Researcher: An exposed leucine, with arginines and a lysine nearby, marks this site on a polymer-forming cytoskeletal protein from a Pseudomonadota bacterium.

The target is: MIDRPCVIGSDVTIRGTLGGDEDLEVQGRIEGSVAISRHLVVAPSGALEAELDVANITINGSVRGNTRASGLAIIGAGAQVLGDIEAPRVVIEDGARFKGRIEMDFDLPANVEG

The starting antibody Fv is: VH: EVQLVQSGPELKKPGASVKVSCKASGYTFTSYDLNWVRQAPGQGLEWMGWIQVIRSKLTYADDFKGRFVFSLDTSVSTAYLQISSLKAEDTAVYYCERQPGHANWGQGTLVTVSS VL: DIQVTQSPSSLSASVGDRVTITCITSTDKFSLLNWYQQKPGKVPKLLISGATRLQPGVPSRFSGSGSGTDFTLTISSLQPEDVATYYCLQYTLDVDTFGQGTKVEIK

The two are predicted to dock like this:
Amino acid sequence: MIDRPCVIGSDVTIRGTLGGDEDLEVQGRIEGSVAISRHLVVAPSGALEAELDVANITINGSVRGNTRASGLAIIGAGAQVLGDIEAPRVVIEDGARFKGRIEMDFDLPANVEG
Amino acid sequence: EVQLVQSGPELKKPGASVKVSCKASGYTFTSYDLNWVRQAPGQGLEWMGWIQVIRSKLTYADDFKGRFVFSLDTSVSTAYLQISSLKAEDTAVYYCERQPGHANWGQGTLVTVSS
Amino acid sequence: DIQVTQSPSSLSASVGDRVTITCITSTDKFSLLNWYQQKPGKVPKLLISGATRLQPGVPSRFSGSGSGTDFTLTISSLQPEDVATYYCLQYTLDVDTFGQGTKVEIK
Repeated sequence: MIDRPCVIGSDVTIRGTLGGDEDLEVQGRIEGSVAISRHLVVAPSGALEAELDVANITINGSVRGNTRASGLAIIGAGAQVLGDIEAPRVVIEDGARFKGRIEMDFDLPANVEG
Repeated sequence: EVQLVQSGPELKKPGASVKVSCKASGYTFTSYDLNWVRQAPGQGLEWMGWIQVIRSKLTYADDFKGRFVFSLDTSVSTAYLQISSLKAEDTAVYYCERQPGHANWGQGTLVTVSS
Repeated sequence: DIQVTQSPSSLSASVGDRVTITCITSTDKFSLLNWYQQKPGKVPKLLISGATRLQPGVPSRFSGSGSGTDFTLTISSLQPEDVATYYCLQYTLDVDTFGQGTKVEIK
């Protein structure tokens, strides 16, 4: 059983496209795009200048660019986010700094409301 | 279709107050924020600040801290700009516009301050 | 504080000319740079977001370039309908700052 995410360490910079089917935690820097079919965590030290296409995301660091999540997007209390977020559910914690569009009303699987 | 419909033009004397409304339709009001932008006659665009509707928070540009007050009423999907102690230099067109991207603008409200 | 210097303040060009408008920002901090067109008597229209992203419905003769503190809007072949004032905007978490505008006219 794998219970550890793939971790991009704080001294690493990736320029380009990152894709995969793993949970990913970013402590370092990514410039470009990220397409992950699972969970993305941007650690407090993490800095993304990227277009994001993920299942779920938790942002505790910095993101500049647009985020599309098929599930839950959490903008944490220490986060700085500049750009648009499209996700069926968005949580903005007290203290988060966010400027951009939030779009929550797009194609969702049918399920129990409420 | 997204629409931001502002209240009509106002003619005021110095020292009076004015309240400009901006009624939103065609989208979920609480999913977007709003900016206020001023354009004096023959001049450029000047950002006044924003209403973070999503977070119920108001932010003013430095030059607009004081006599300028933003407010909103989510039950009627309407944002307001109130200007007190009007001065001649407050004569301008006042726009509301939907964040993000500043892509959807109200038609503007001309406020004229004249003795 | 944040300053955005746009140049030139006005220009006059012929139909078909290449037009270049420059926007220089006082800081390269966490921000995005947008370009707007305002035709006489109209509300401003977003042309380019994030320095380079052309908006839907905007003609391909418009393009944006630049990064950091130096940004350029280019009209590759000026058309009569492009007569307008153009603004750049530095868009930060705390403040938006417009350039002073560039008025574009046809000779």

Modeller: All structures and outcomes here come from comparing computed interfaces, and none is measured. Numbering is sequential along each chain, without an antibody scheme. Binder residues are called heavy or light.

Researcher: Light Leu32 rests against target Arg64 and Leu82. True or false: Leu32→Trp strengthens binding.

Modeller: False; predicted binding weakens. No reliable pose emerges, perhaps because the rigid indole is too bulky here.

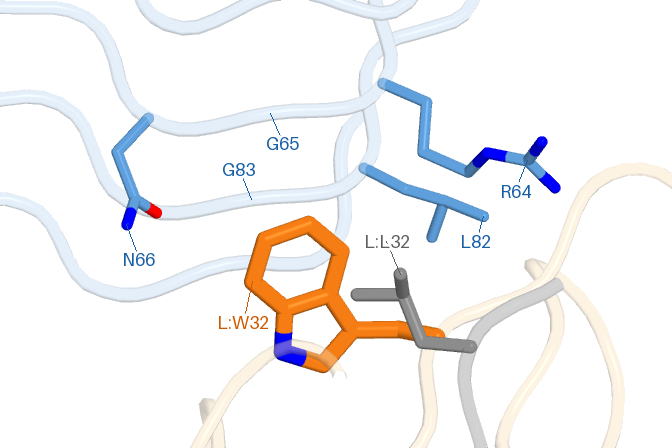
Light Leu32→Trp near target Arg64 and Leu82, with the old side chain gray, the new orange and target residues blue. The close-ups each come from a single predicted structure, whose polar contacts are dashed; a bond that most other predictions lack is treated as absent in the text.

Researcher: Light Phe30 covers target Val63, Arg64, Gln80 and Leu82. Would Phe30→Ala make a stronger or weaker candidate?

Modeller: Far weaker, the prediction says, with uncertain placement. A methyl group probably cannot span that patch.

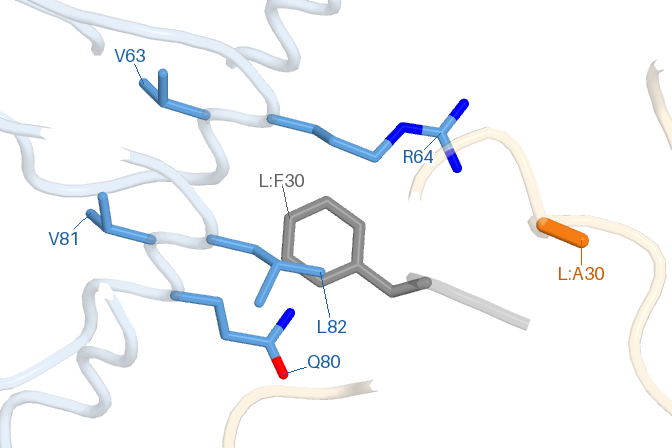
Light Phe30→Ala, laid onto the earlier pose, near target Val63, Arg64, Gln80 and Leu82.

Researcher: Light Tyr91 lies against target Leu82 and Lys99. Pick the word for Tyr91→Ile: stronger or weaker?

Modeller: Weaker, as modelled. Its contacts are unresolved, but isoleucine may lack the broad face that covers the leucine and the lysine's hydrocarbon stem.

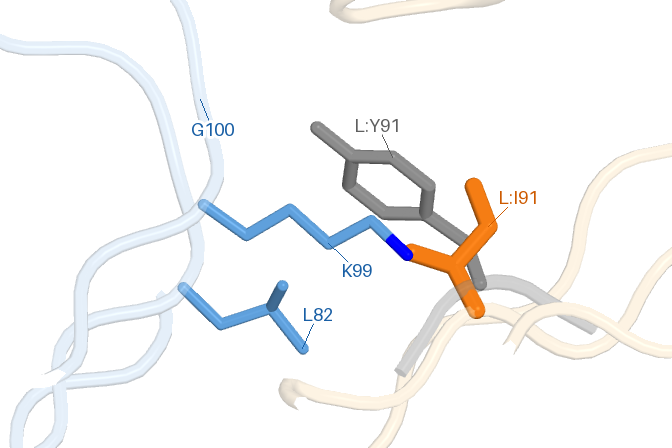
Light Tyr91→Ile near target Leu82 and Lys99.

Researcher: Light Leu93 touches target Gln80, Leu82, Arg97 and Phe98. Does Leu93→Trp improve, impair or maintain binding?

Modeller: It likely impairs it, by prediction. The mutant has no dependable pose; the large ring may fit poorly among those residues.

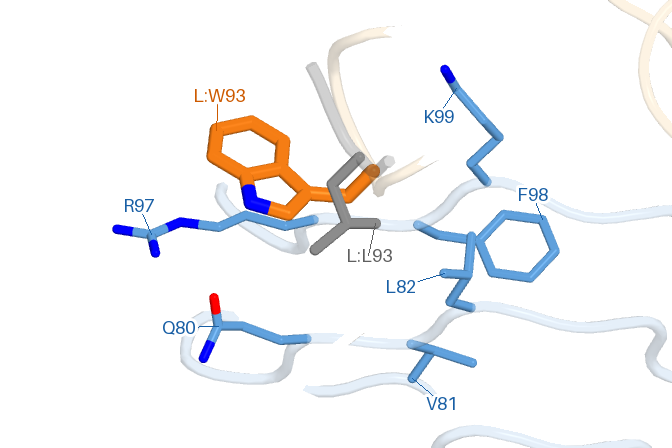
Light Leu93→Trp near target Gln80, Leu82, Arg97 and Phe98.

Researcher: If we make light Phe30→Ile, on the patch around target Val63 and Leu82, do we lose affinity?

Modeller: Yes, predicted affinity falls, and the docking is uncertain. Hydrophobicity alone seems insufficient, as a short, branched chain lacks the ring's reach.

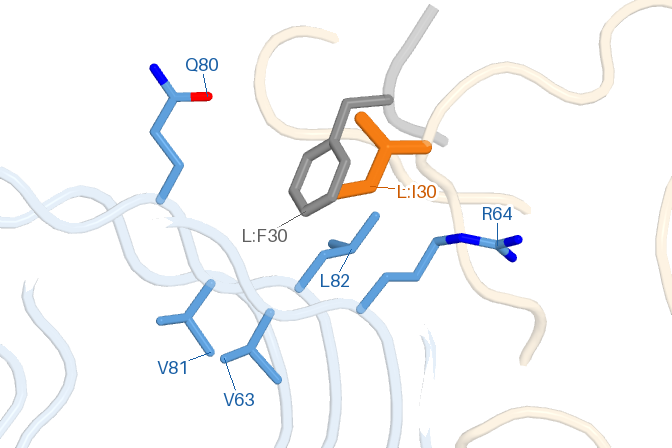
Light Phe30→Ile near target Val63, Arg64 and Leu82.

Researcher: Suppose light Phe30→Leu and light Leu93→Ser replace two contacts with target Gln80 and Leu82. Is the binder poorer?

Modeller: Yes, far poorer in prediction, with no trustworthy pose. Both edits plausibly remove nonpolar packing, though their shares are inseparable.

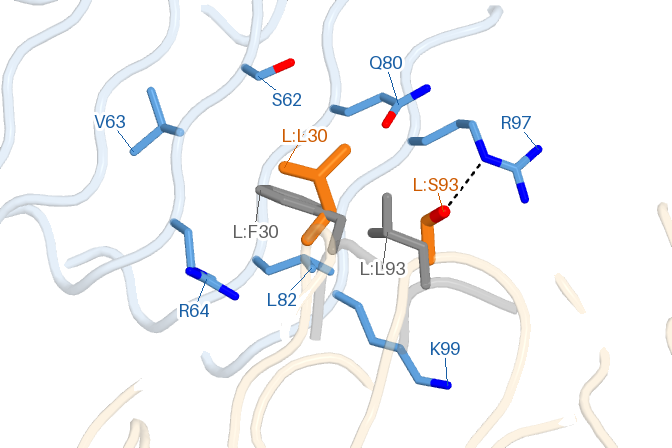
Light Phe30→Leu and Leu93→Ser near target Arg64, Gln80, Leu82 and Arg97.

Researcher: Heavy Gly101 has no steady contact, while light Leu32 meets target Arg64 and Leu82. True or false: heavy Gly101→Leu with light Leu32→Lys strengthens binding.

Modeller: True, predicted binding improves, and this replaces the start as the current lead. Light Lys32 keeps target Leu82, while heavy Leu101 finds no stable partner. Heavy Ser31 and heavy Gln52 gain hydrogen bonds to the target backbone at Ile102 and Phe98 respectively, and heavy Tyr32 loses its bond to target Glu103. The benefit may be indirect, and neither edit can claim it alone.

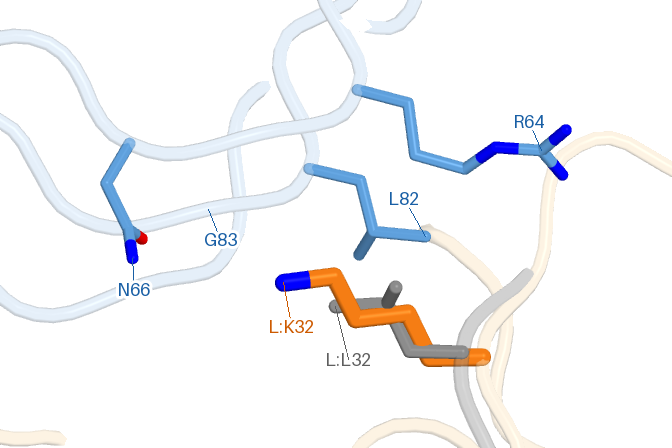
Light Leu32→Lys near target Arg64 and Leu82.

Researcher: Heavy Pro100 sits against target Gly100. Would Pro100→Ser make a stronger or weaker candidate?

Modeller: Stronger, it seems from the prediction, so it becomes the current lead. The pose shifts, and the serine's backbone hydrogen-bonds to target Arg101, which also gains a salt bridge from heavy Glu97. Heavy Leu101 reaches target Asp84 and Glu86. Heavy Ser31 releases target Ile102, and heavy Tyr32 leaves target Arg101. Removing proline's ring probably lets the loop settle differently.

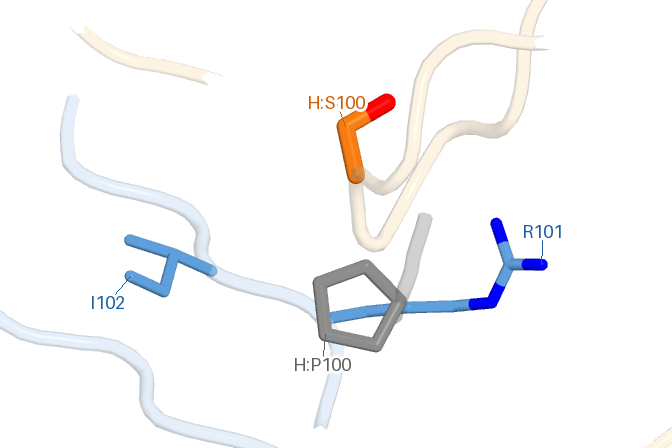
Heavy Pro100→Ser near target Arg101 and Ile102, with the old binder laid onto the new pose.

Researcher: Light Tyr91 and Leu93 both touch target Leu82. With Tyr91→Val and Leu93→Asp, is binding stronger or weaker?

Modeller: Far weaker, as computed, with no settled placement. Losing a ring and putting charge into nonpolar packing could both hurt.

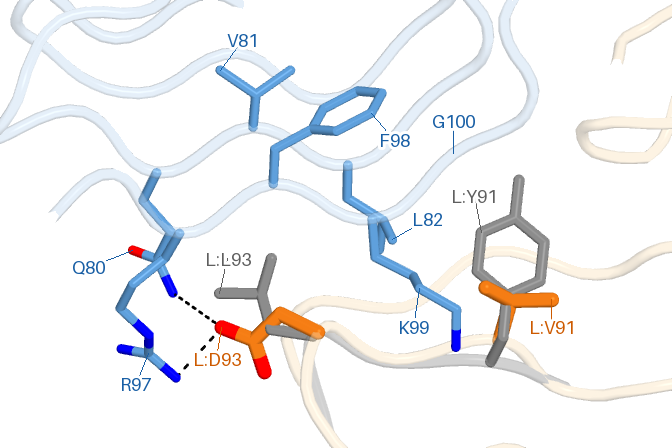
Light Tyr91→Val and Leu93→Asp near target Leu82, Arg97 and Lys99.

Researcher: Heavy Trp50 leans on target Lys99, and light Asp94 pairs with target Arg97. Estimate the effect of heavy Trp50→Gln with light Asp94→Glu.

Modeller: It likely maintains predicted binding; the current lead stays. Glutamate preserves the salt bridge and glutamine only grazes target Lys99, suggesting that ring is dispensable.

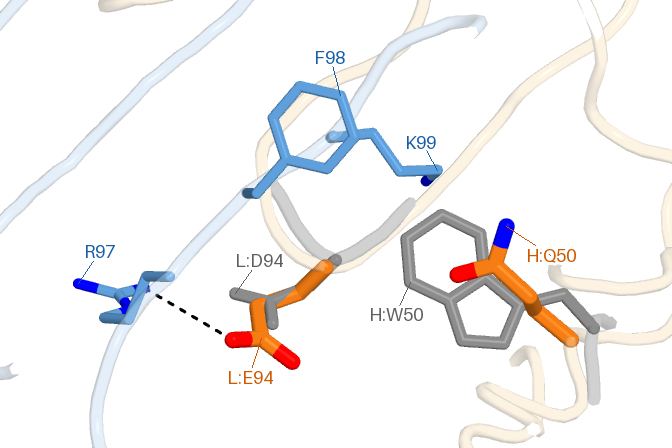
Heavy Trp50→Gln and light Asp94→Glu near target Arg97 and Lys99.

Researcher: Heavy Ile54 brushes target Ile92, and light Phe30 covers its patch, now including target Ser62. With heavy Ile54→Leu and light Phe30→Met, do we lose affinity?

Modeller: No, predicted affinity holds, though neither edit is adopted. Methionine contacts target Gln80, Val81 and Leu82, so a long, flexible chain may substitute for the ring. Heavy Leu54 has no lasting contact, and heavy Arg55 loses its bond to target Ala96.

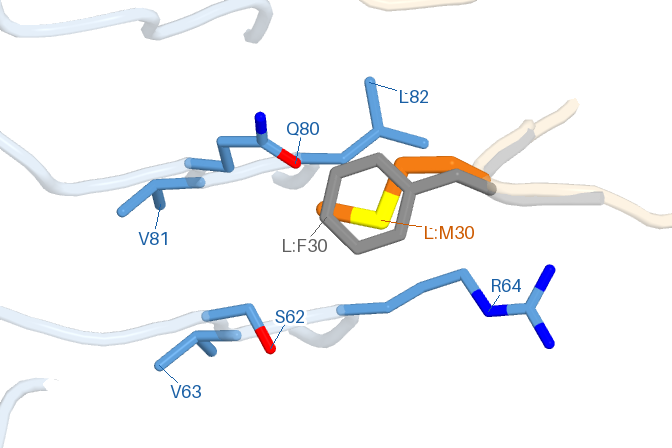
Light Phe30→Met near target Gln80, Val81 and Leu82.

Researcher: Heavy Arg55 touches target Ile92 and hydrogen-bonds to target Ala96's backbone. Would Arg55→Thr make a poorer binder?

Modeller: No, about as good in prediction, and the current lead stands. Threonine keeps neither contact, so they probably contribute little.

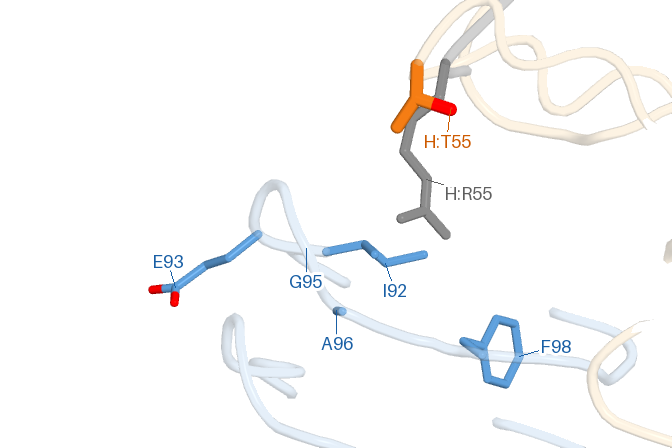
Heavy Arg55→Thr near target Ile92 and Ala96.

Researcher: Light Ser31's backbone bonds to target Arg64, and light Leu93 meets target Gln80, Leu82, Arg97 and Phe98. True or false: Ser31→Leu with Leu93→Trp strengthens binding.

Modeller: False; predicted binding gets much weaker. The backbone bond survives, but tryptophan misses target Leu82 and Phe98, and light Lys32 loses target Gly83. That fits tryptophan's earlier showing alone, though light Leu31 may add harm.

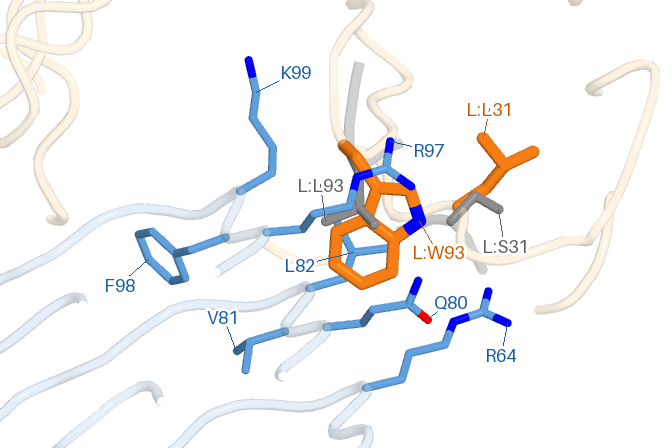
Light Ser31→Leu and Leu93→Trp near target Arg64, Gln80 and Arg97.

Researcher: Light Phe30 covers the target Leu82 patch, and light Asn34 skims target Arg101. Would Phe30→Leu with Asn34→Trp be a stronger or weaker candidate?

Modeller: Much weaker, as modelled, with no credible pose. Lost reach, crowding by tryptophan, or both could be responsible.

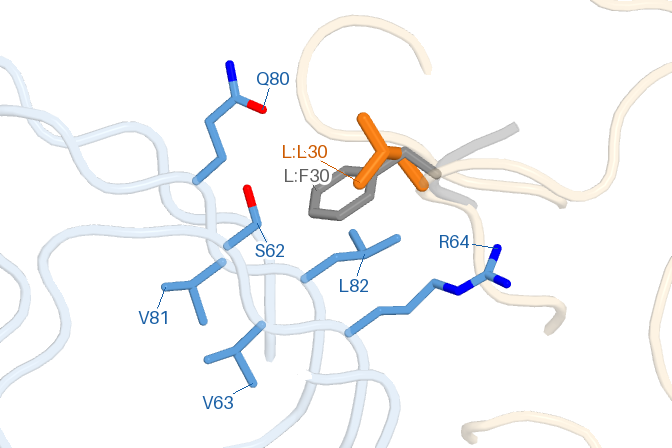
Light Phe30→Leu near target Val63, Arg64 and Leu82.

Researcher: Heavy His102 hardly reaches target Glu103. Pick the word for His102→Asp: stronger or weaker?

Modeller: Neither; predicted binding is about equal, and the edit is left behind. Aspartate lies near the like-charged target Glu103, so the contacts don't explain this tolerance.

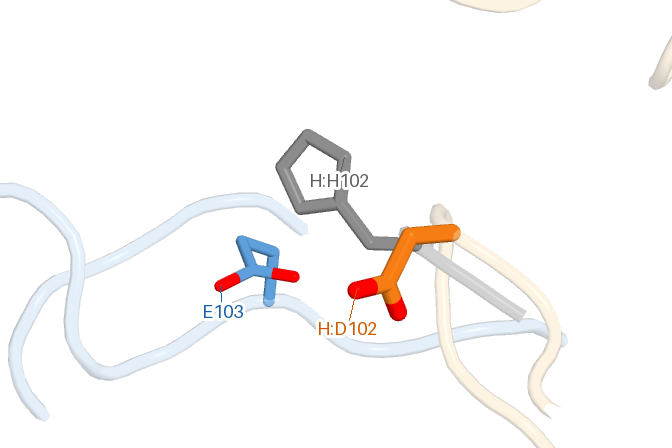
Heavy His102→Asp near target Glu103.

Researcher: Heavy Glu97 pairs with target Arg101, and light Leu93 nestles by target Leu82 and Phe98. Does heavy Glu97→Gly with light Leu93→Phe improve, impair or maintain binding?

Modeller: It is expected to impair it greatly. The pose is unresolved; deleting a salt bridge and enlarging the leucine may both cost.

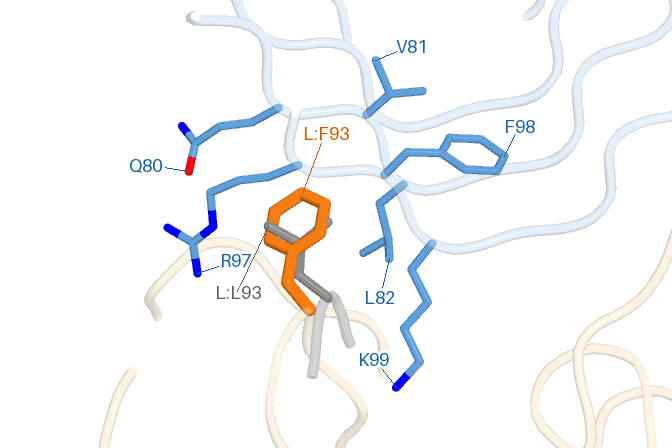
Light Leu93→Phe near target Leu82, Arg97 and Phe98.

Researcher: Heavy Ser31 grazes target Met104, and heavy Gln99 lies on target Gly100 and Arg101. With Ser31→Lys and Gln99→Met, do we lose affinity?

Modeller: No, we gain predicted affinity, and both enter the current lead. Lysine packs against target Met104. Methionine lies along target Arg101 and forms a backbone-to-backbone hydrogen bond with target Ile102. Together these plausibly outweigh a lost salt bridge between light Arg53 and target Glu86.

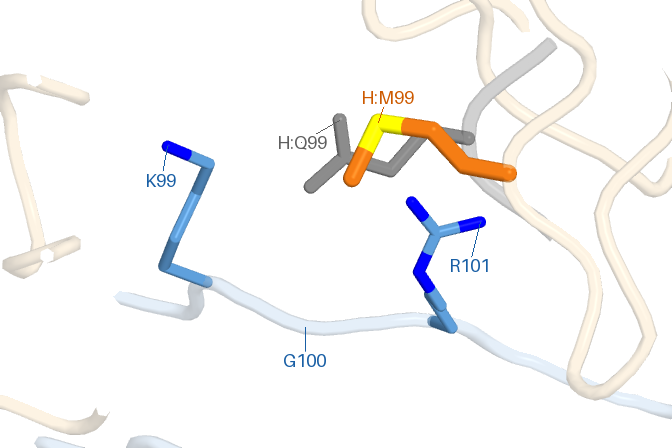
Heavy Gln99→Met near target Gly100 and Arg101.

Researcher: Heavy Ser100's backbone bonds to target Arg101, and light Leu93 touches target Gln80, Arg97 and Phe98. Suppose heavy Ser100→Leu and light Leu93→Tyr are present. Is the binder poorer?

Modeller: Yes, far poorer by prediction, and it cannot be placed reliably. The tyrosine may crowd its site, though the heavy edit could also disturb its loop.

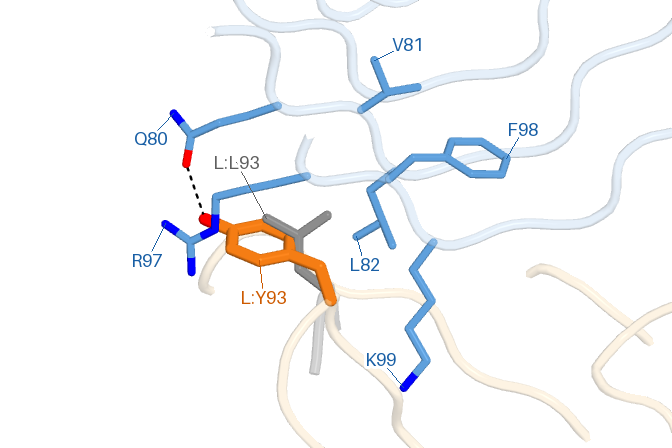
Light Leu93→Tyr near target Gln80, Arg97 and Phe98.

Researcher: Which design comes out best overall?

Modeller: The current lead, predicted to bind far better than the start. It carries heavy Ser31→Lys, Gln99→Met, Pro100→Ser and Gly101→Leu, plus light Leu32→Lys.

Its sequence is: VH: EVQLVQSGPELKKPGASVKVSCKASGYTFTKYDLNWVRQAPGQGLEWMGWIQVIRSKLTYADDFKGRFVFSLDTSVSTAYLQISSLKAEDTAVYYCERMSLHANWGQGTLVTVSS VL: DIQVTQSPSSLSASVGDRVTITCITSTDKFSKLNWYQQKPGKVPKLLISGATRLQPGVPSRFSGSGSGTDFTLTISSLQPEDVATYYCLQYTLDVDTFGQGTKVEIK

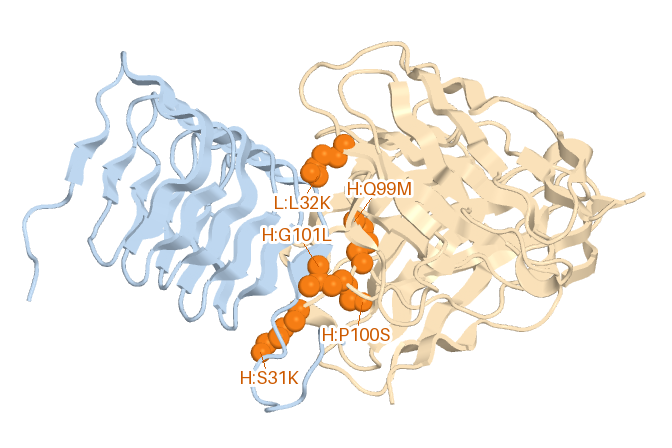
The final complex, with the target pale blue, the binder pale orange and side chains differing from the start as orange spheres.

Researcher: What does this target want from a binder?

Modeller: The predictions favor closely fitted packing around target Leu82 and Gln80: phenylalanine or perhaps methionine at light 30, tyrosine at light 91 and leucine at light 93. Acids at light 94 and 96 complement target Arg97 and Lys99.

Around target Arg101, they favor serine over proline at heavy 100, with heavy Glu97 supplying a salt bridge. Methionine at heavy 99, leucine at heavy 101 and lysines at heavy 31 and light 32 have support only from paired edits. Heavy 50, 54, 55 and 102 appear tolerant.

They disfavor short or branched replacements at light 30 and 91, tryptophan at light 32, and aromatic or small polar residues at light 93, although only tryptophan is assessed there alone.